# Substitutions in a minibinder against a Legionellales acetyltransferase

The site on this target, ribosomal-protein-alanine N-acetyltransferase from Legionellales, posed a problem of mixed chemistry: aromatic and aliphatic side chains lay among acidic and basic ones. Covering such a surface strips water from charged groups as well as greasy ones, and a binder has to repay that cost.

Target sequence: MNHDIPIVIRPMQSRDVPVVTQIAKMVMPYSWSESIFQDCLQGDYQAWVMQQGSLDIANAVLGFIVSLVQVGEGQILKVAIRQRVQGQGYGRQLVEHALTKMQQDINRIFLEVRISNSQALAFYQSLGFKAVGQRRDYYRTDDGREDAVIMEKVIEHQTN

Starting minibinder, 63 residues: MIEEILAWLEAQGEPSSSHLYRLFRRYLAEGSESIADEDREYMHIAARAYQAAGGEVDEDFFR

Structure prediction before any mutation:
């Protein structure tokens, strides 16, 4: 990776779906298909890619985030960063971008994390999310299933 | 329940050609075991949105 080229976050487009799907397959178990990512380009979804440089080149895509904005509530659905650039704060930048873009009419933001994923749990706690529930046996594992932790961030607005 | 979710999706403007819509149709026609885990997760997201809008979903749907 060329560290002198800036990182840019921009809306995900249909042409990004193949590389986004590839990134997901490389970094997460039981990843979404292209068809799901394509659906997420429309409606109430907000999908972003992070890329190196300002040119719209698929090979420059380093990661992605997909969120859903519904009545008063937001959700972070998927976030992934290529393994070779993990640990450099790019995941945090993507999540912070999505939170900023969602916040205007949203009172709460939810997400779900595998109970075994202590790194993600700590990360979201550092962003102000709190565990508020669990879904038993929600995620598939190689030898069974594991629980999901539901996390919530309350969004403060000056609407009084 | 599935038919109610489909009706709600239609009311929200979900195209009948979308992957999500076709998944719910497939579930209705063939049952839960016809659906791959990643597609099931995606259907769960939509079902949670339906609940947030006031719809009722059997919690066993999420298992």

All structures and binding effects here came from computed models of the complex, and none was measured. A script chose the substitutions, and each candidate was compared with the reference, meaning the best design so far. The first reference was the starting design, which could not be placed reliably on the target.

## Candidate 1: D37E and I45M

Binder Asp37 and Ile45, both in helix 3, had no dependable contacts. Carrying D37E and I45M, the candidate was predicted to bind about as well as the reference, and it was not kept. Both substitutions preserved chemical character, and the placement remained uncertain.

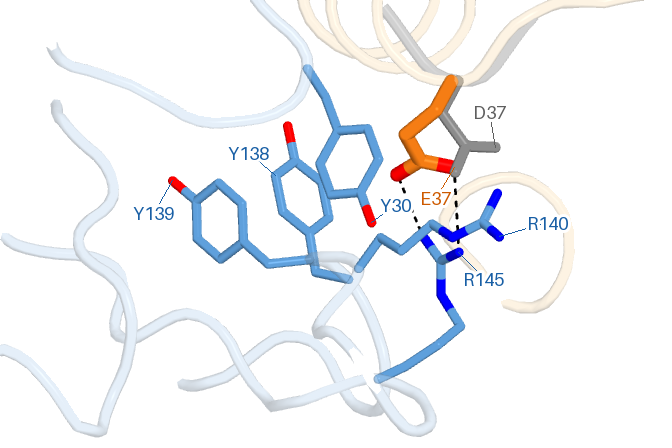
D37E is shown with the old side chain in gray, the new one in orange, and target Tyr30, Tyr138, Tyr139, Arg140 and Arg145 in blue. Here and below, any dashes link polar atoms that lie close in one sampled model; the description keeps to bonds found in a majority of the models.

## Candidate 2: D37S and I45T

The same helix 3 positions received small hydroxyl side chains. With D37S and I45T, the binder was expected to bind less readily, so the reference stayed. Serine and threonine are modest helix formers, which may have mattered, but neither substitution was tested alone.

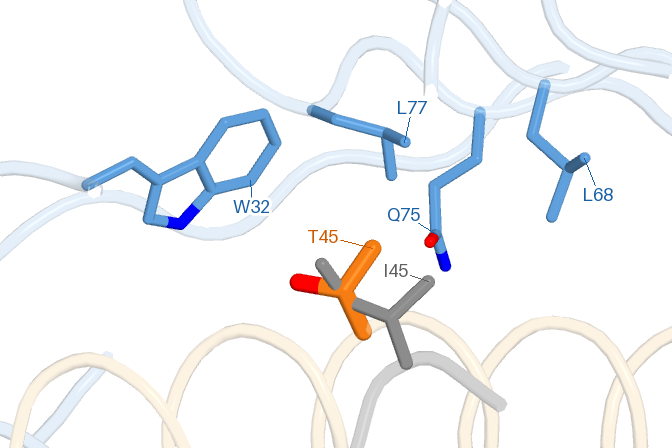
I45T is shown with target Trp32, Leu68, Gln75 and Leu77.

## Candidate 3: E38Y

Binder Glu38 in helix 3 had no established partner. Once E38Y was made, the modelled interaction was undermined, and the substitution was dropped. There were no trustworthy contacts to explain why.

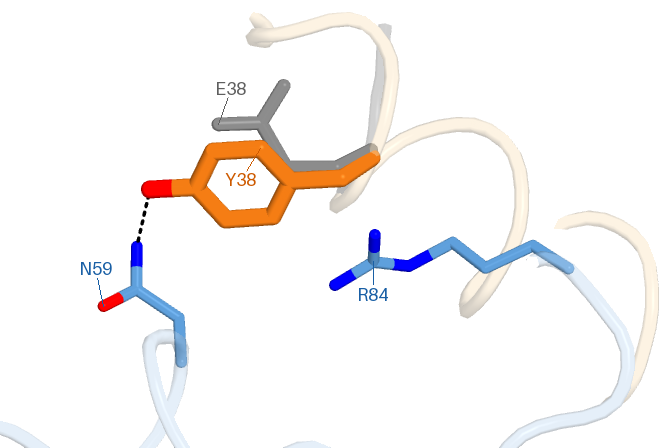
E38Y is shown with target Asn59 and Arg84, the old binder laid onto the new pose.

## Candidate 4: W8F and A11R

In helix 1 of the still unplaced binder, W8F shrank an aromatic side chain and A11R added a positive charge. Per the model, the pair probably did not alter affinity. No clear binding mode emerged, and neither was retained.

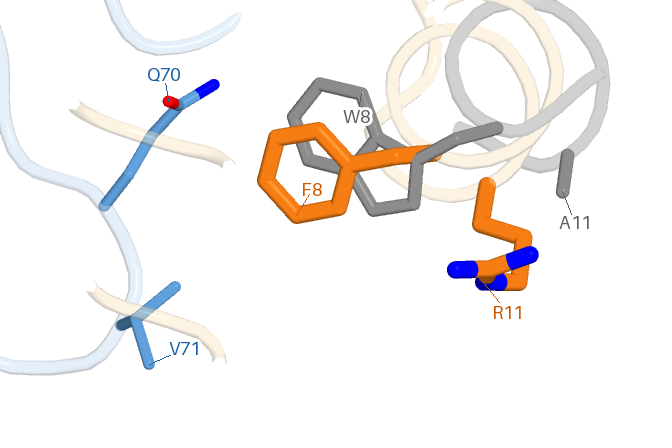
W8F and A11R are shown with target Gln70 and Val71.

## Candidate 5: E41W

Binder Glu41, another helix 3 acid without a defined partner, became a bulky aromatic. Once E41W was introduced, the predicted interaction weakened, so glutamate stayed. The geometry was too uncertain to supply a reason.

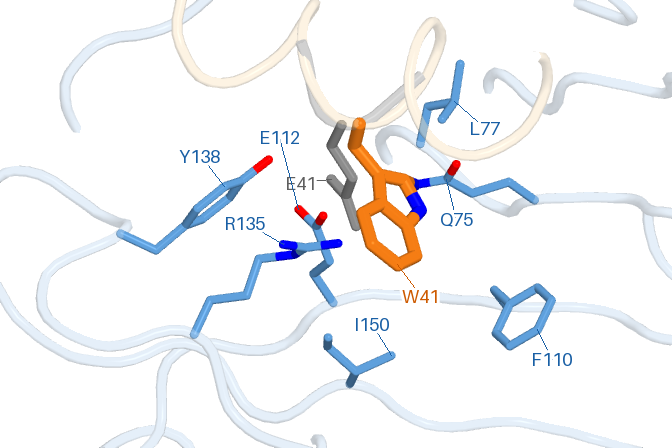
E41W is shown with target Gln75, Leu77, Phe110, Glu112, Arg135, Tyr138 and Ile150, the old binder laid onto the new pose.

## Candidate 6: Y42L and R63P

Neither binder Tyr42 in helix 3 nor Arg63 at the chain's end had assignable contacts. Carrying Y42L and R63P, the candidate was predicted to be a weaker binder and was discarded. It found no settled position, and the loss could not be pinned on either substitution.

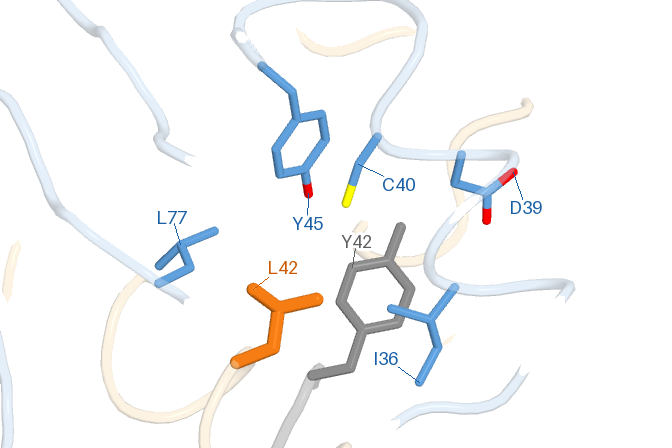
Y42L is shown with target Ile36, Asp39, Cys40, Tyr45 and Leu77.

## Candidate 7: R25K

Binder Arg25 in helix 2 had no known partner. With R25K, the binder was expected to bind as before, and the reference stood. The lysine preserved the charge and made no consistent contact with the target, which probably explained the indifference.

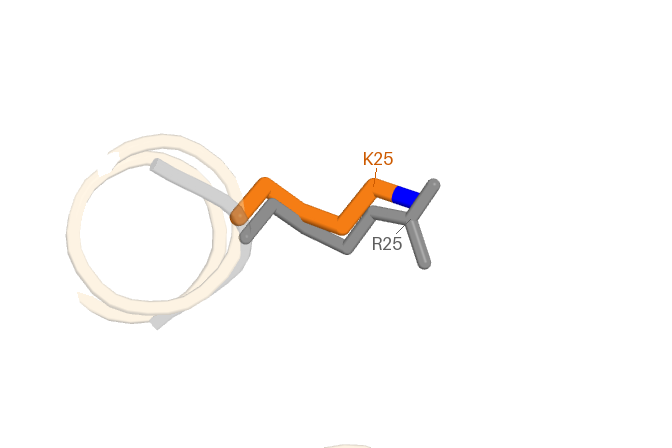
R25K is shown with no target residue close enough to be drawn.

## Candidate 8: E14Q

Binder Glu14 lay in the loop after helix 1, its contacts undefined. Once E14Q was made, the computed interaction was strengthened, and this candidate became the reference.

The binder now had a definite pose, with Gln14 just grazing target Asp39. Such a light contact seemed unlikely to contribute much itself. More plausibly, trading a carboxylate for a neutral amide relieved repulsion near target Asp39 and Asp44.

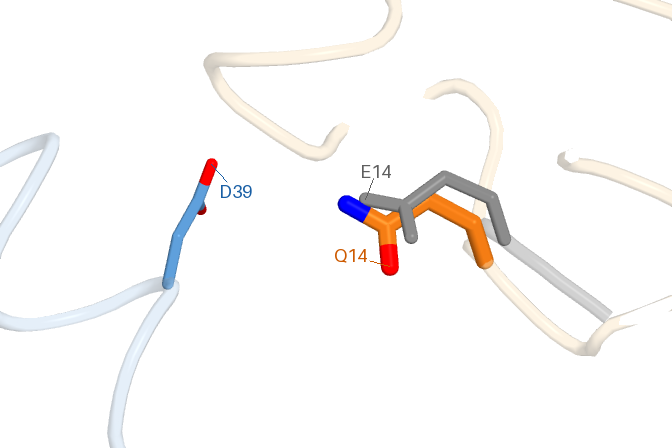
E14Q is shown with target Asp39.

## Candidate 9: H19Y and E38P

Binder His19 in helix 2 rested against target Ser35 and Ile36, with a backbone hydrogen bond to Asp39, while binder Glu38 leaned on target Trp32. Per the model, H19Y with E38P probably boosted affinity greatly, and both were carried forward.

Tyr19 kept the histidine's contacts, and Pro38 lay against target Ser31, Trp32 and Ile36. Binder Pro15 also reached target Gln42, although binder Glu41 lost its hydrogen bond to Trp32. Proline is often tolerated near a helix's start, and its nonpolar ring may have suited this patch, but the candidate did not separate the two substitutions.

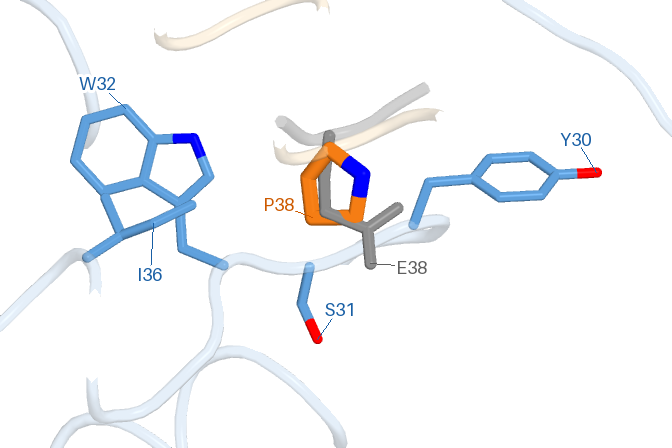
E38P is shown with target Tyr30, Ser31, Trp32 and Ile36.

## Candidate 10: Y19E

Binder Tyr19 covered target Ser35 and Ile36. Once Y19E was introduced, the predicted interaction weakened sharply, and tyrosine stayed.

Glu19 retained Ser35 and the backbone bond to target Asp39 but lost Ile36. Binder Pro15 left target Gln42 and binder Pro38 left Ile36, and new contacts with target Tyr30, Trp32 and Tyr138 did not compensate. The likely trouble was replacing a ring, which histidine and tyrosine both supplied, with a negative charge near Asp39.

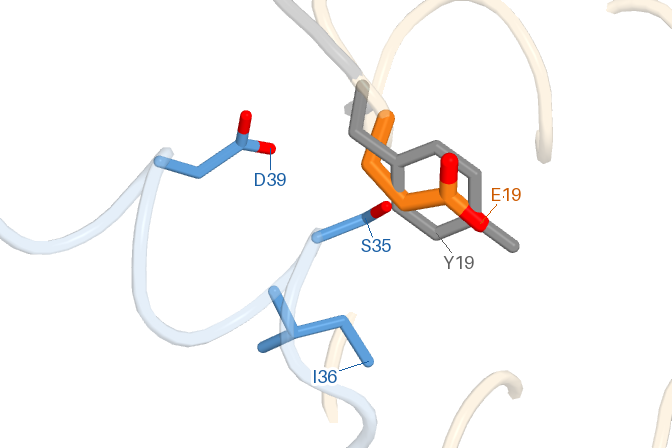
Y19E is shown with target Ser35, Ile36 and Asp39.

## Candidate 11: L20V and D37V

Binder Leu20 in helix 2 made a backbone hydrogen bond to target Asp39, and binder Asp37 formed a salt bridge with target Arg145. Carrying L20V and D37V, the candidate was predicted to be a far weaker binder and was rejected.

It could no longer be placed reliably. Valine cannot form a salt bridge, and its branching near the backbone may have disturbed either helix. Either substitution, or both, could have been responsible.

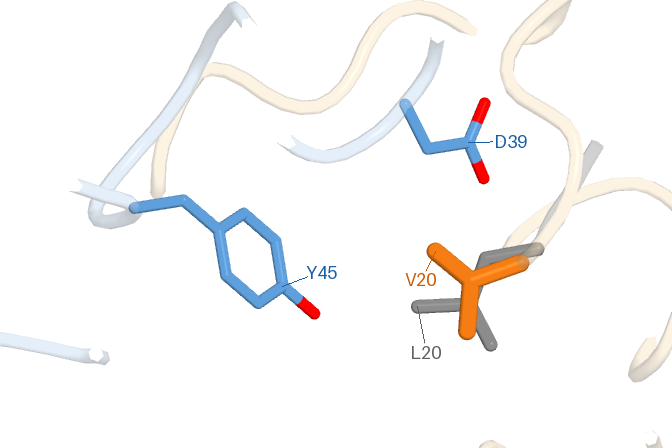
L20V is shown with target Asp39 and Tyr45, the variant laid onto the earlier design's pose.

## Candidate 12: A52R

Binder Ala52 in helix 3 only brushed target Glu73. With A52R, the binder was expected to bind much as before, so the reference was unchanged.

Arg52 lay against Glu73, formed a salt bridge with it and hydrogen-bonded to target Gln75, but it also approached target Arg135. That repulsion, along with the cost of ordering a long side chain, may have cancelled the benefit.

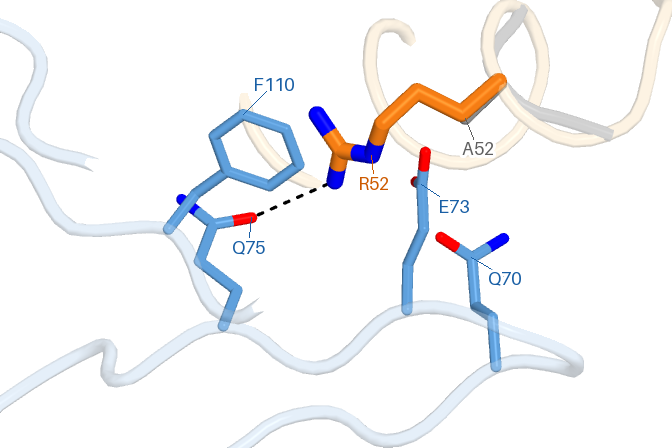
A52R is shown with target Gln70, Glu73, Gln75 and Phe110.

## Candidate 13: Y42F

Binder Tyr42 sat against target Ile36 and Asp39 and hydrogen-bonded to the latter. Once Y42F was made, the modelled interaction was strengthened, giving a new reference.

Phe42 gave up that bond but kept the packing and extended it to target Cys40 and Tyr45. Binder Glu41 also regained its hydrogen bond to target Trp32. Removing the hydroxyl probably let the ring settle more snugly into a largely nonpolar patch.

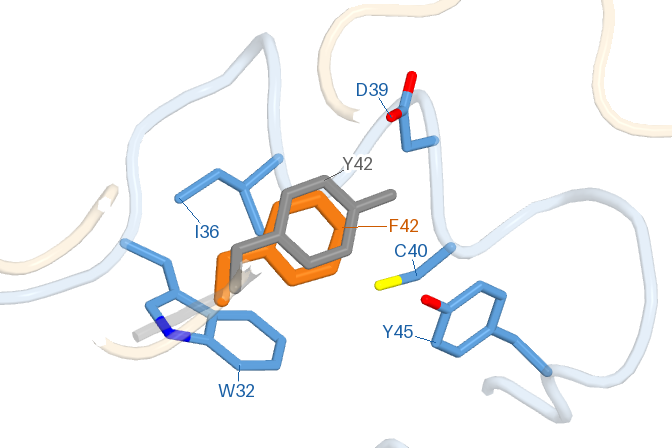
Y42F is shown with target Trp32, Ile36, Asp39, Cys40 and Tyr45.

## Candidate 14: P38E

Binder Pro38, which contacted target Ser31, Trp32 and Ile36, reverted to glutamate. Per the model, P38E probably lowered affinity, so proline was retained.

Glu38 touched target Tyr30 instead, and a new salt bridge from binder Asp37 to target Arg140 did not make up the difference. This reversal isolated a contribution from proline, probably its compact, rigid fit. Bulky tyrosine had not helped here, though it was tried before the binder had a settled pose.

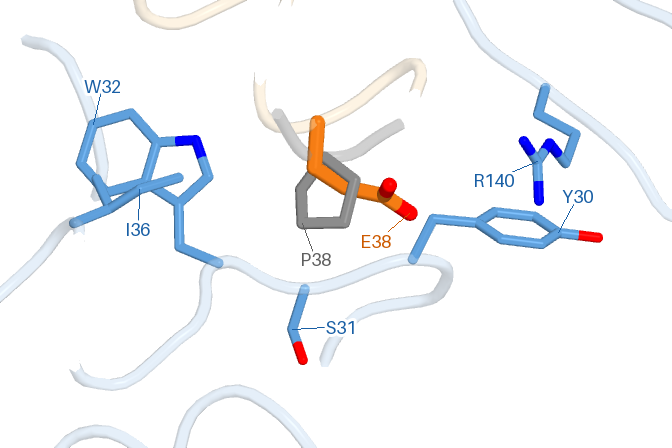
P38E is shown with target Tyr30, Ser31, Trp32, Ile36 and Arg140.

## Candidate 15: Q12R

Binder Gln12 in helix 1 hydrogen-bonded to target Asp44. Once Q12R was introduced, the predicted interaction strengthened, and the substitution was kept.

Arg12 lay against Asp44 and formed a salt bridge with it, while binder Gln14 gained a hydrogen bond to the backbone of target Asp39. As with E14Q, making this part of the binder more positive seemed to suit the acidic surface opposite.

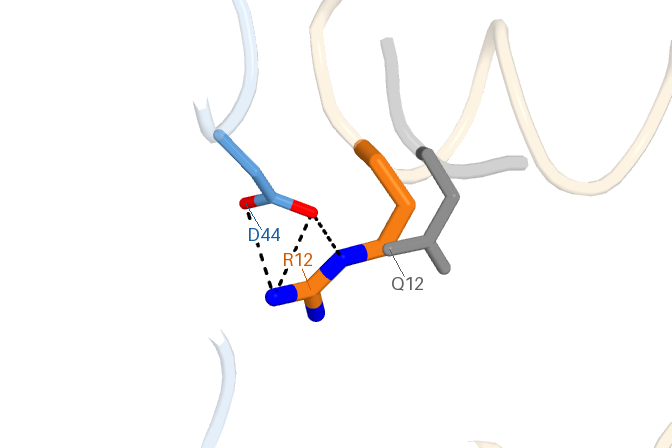
Q12R is shown with target Asp44.

## Candidate 16: I35L and A52R

Binder Ile35, in the loop before helix 3, had no lasting target contact, and Ala52 skimmed target Gln70 and Glu73. Carrying I35L and A52R, the candidate was predicted to be a stronger binder and became the reference.

Leu35 likewise found no steady partner. Arg52 formed a salt bridge with Glu73 and hydrogen bonds to target Gln70 and Gln75, still close to Arg135. Binder Asp37 settled against target Arg140, while binder Pro38 lost target Ile36. Since A52R alone had made little difference earlier, the gain could have reflected Leu35, a better setting for arginine after Y42F and Q12R, or both.

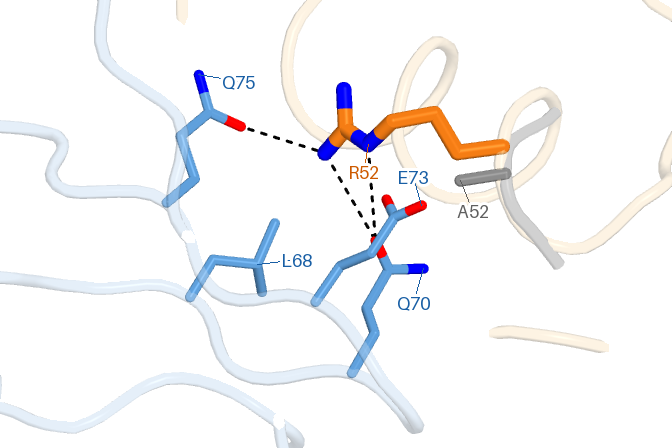
A52R is shown with target Leu68, Gln70, Glu73 and Gln75.

## The resulting design

Candidate 16 was the best overall, with far better predicted binding than the start and a confidently modelled interface. It carried Q12R, E14Q, H19Y, I35L, E38P, Y42F and A52R.

Final sequence: MIEEILAWLEARGQPSSSYLYRLFRRYLAEGSESLADPDREFMHIAARAYQRAGGEVDEDFFR

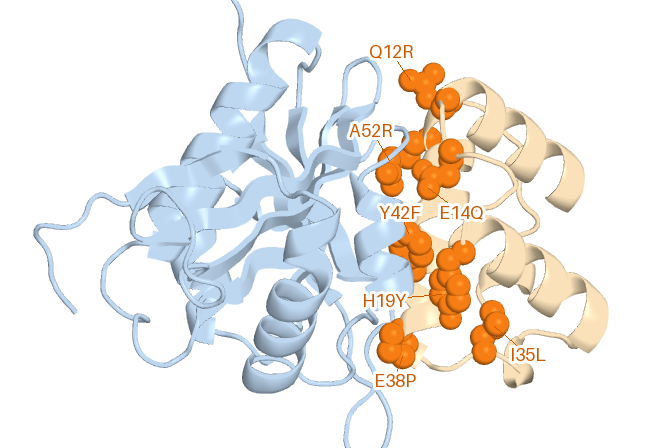
The whole final complex is shown with the target in pale blue, the binder in pale orange and the side chains that differ from the start as orange spheres.

## What this target wanted from a binder

The predictions favored close packing around target Trp32 and Ile36, supplied by a ring at binder position 19, proline at 38 and phenylalanine at 42. Facing target Asp39 and Asp44, they favored a neutral amide at 14 and arginine at 12, with backbone hydrogen bonds to Asp39 from binder positions 19 and 20.

Along helix 3, the favored design kept Asp37 against target Arg140, Glu41 bonded to target Trp32 and Lys78, and Ile45 against target Leu77. Binder Arg52 complemented target Gln70, Glu73 and Gln75, but its own benefit was unproven, and both it and binder Arg48 sat near the positive charge of target Arg135.

The predictions argued against glutamate at binder positions 14, 19 and 38. Less securely, they also disfavored tyrosine at 38, tryptophan at 41, and the pairs D37S with I45T and Y42L with R63P. Valines at 20 and 37 together were especially costly. Added polar bonds did not guarantee better predicted binding, which appeared to depend more on nonpolar fit and on the neighboring charges.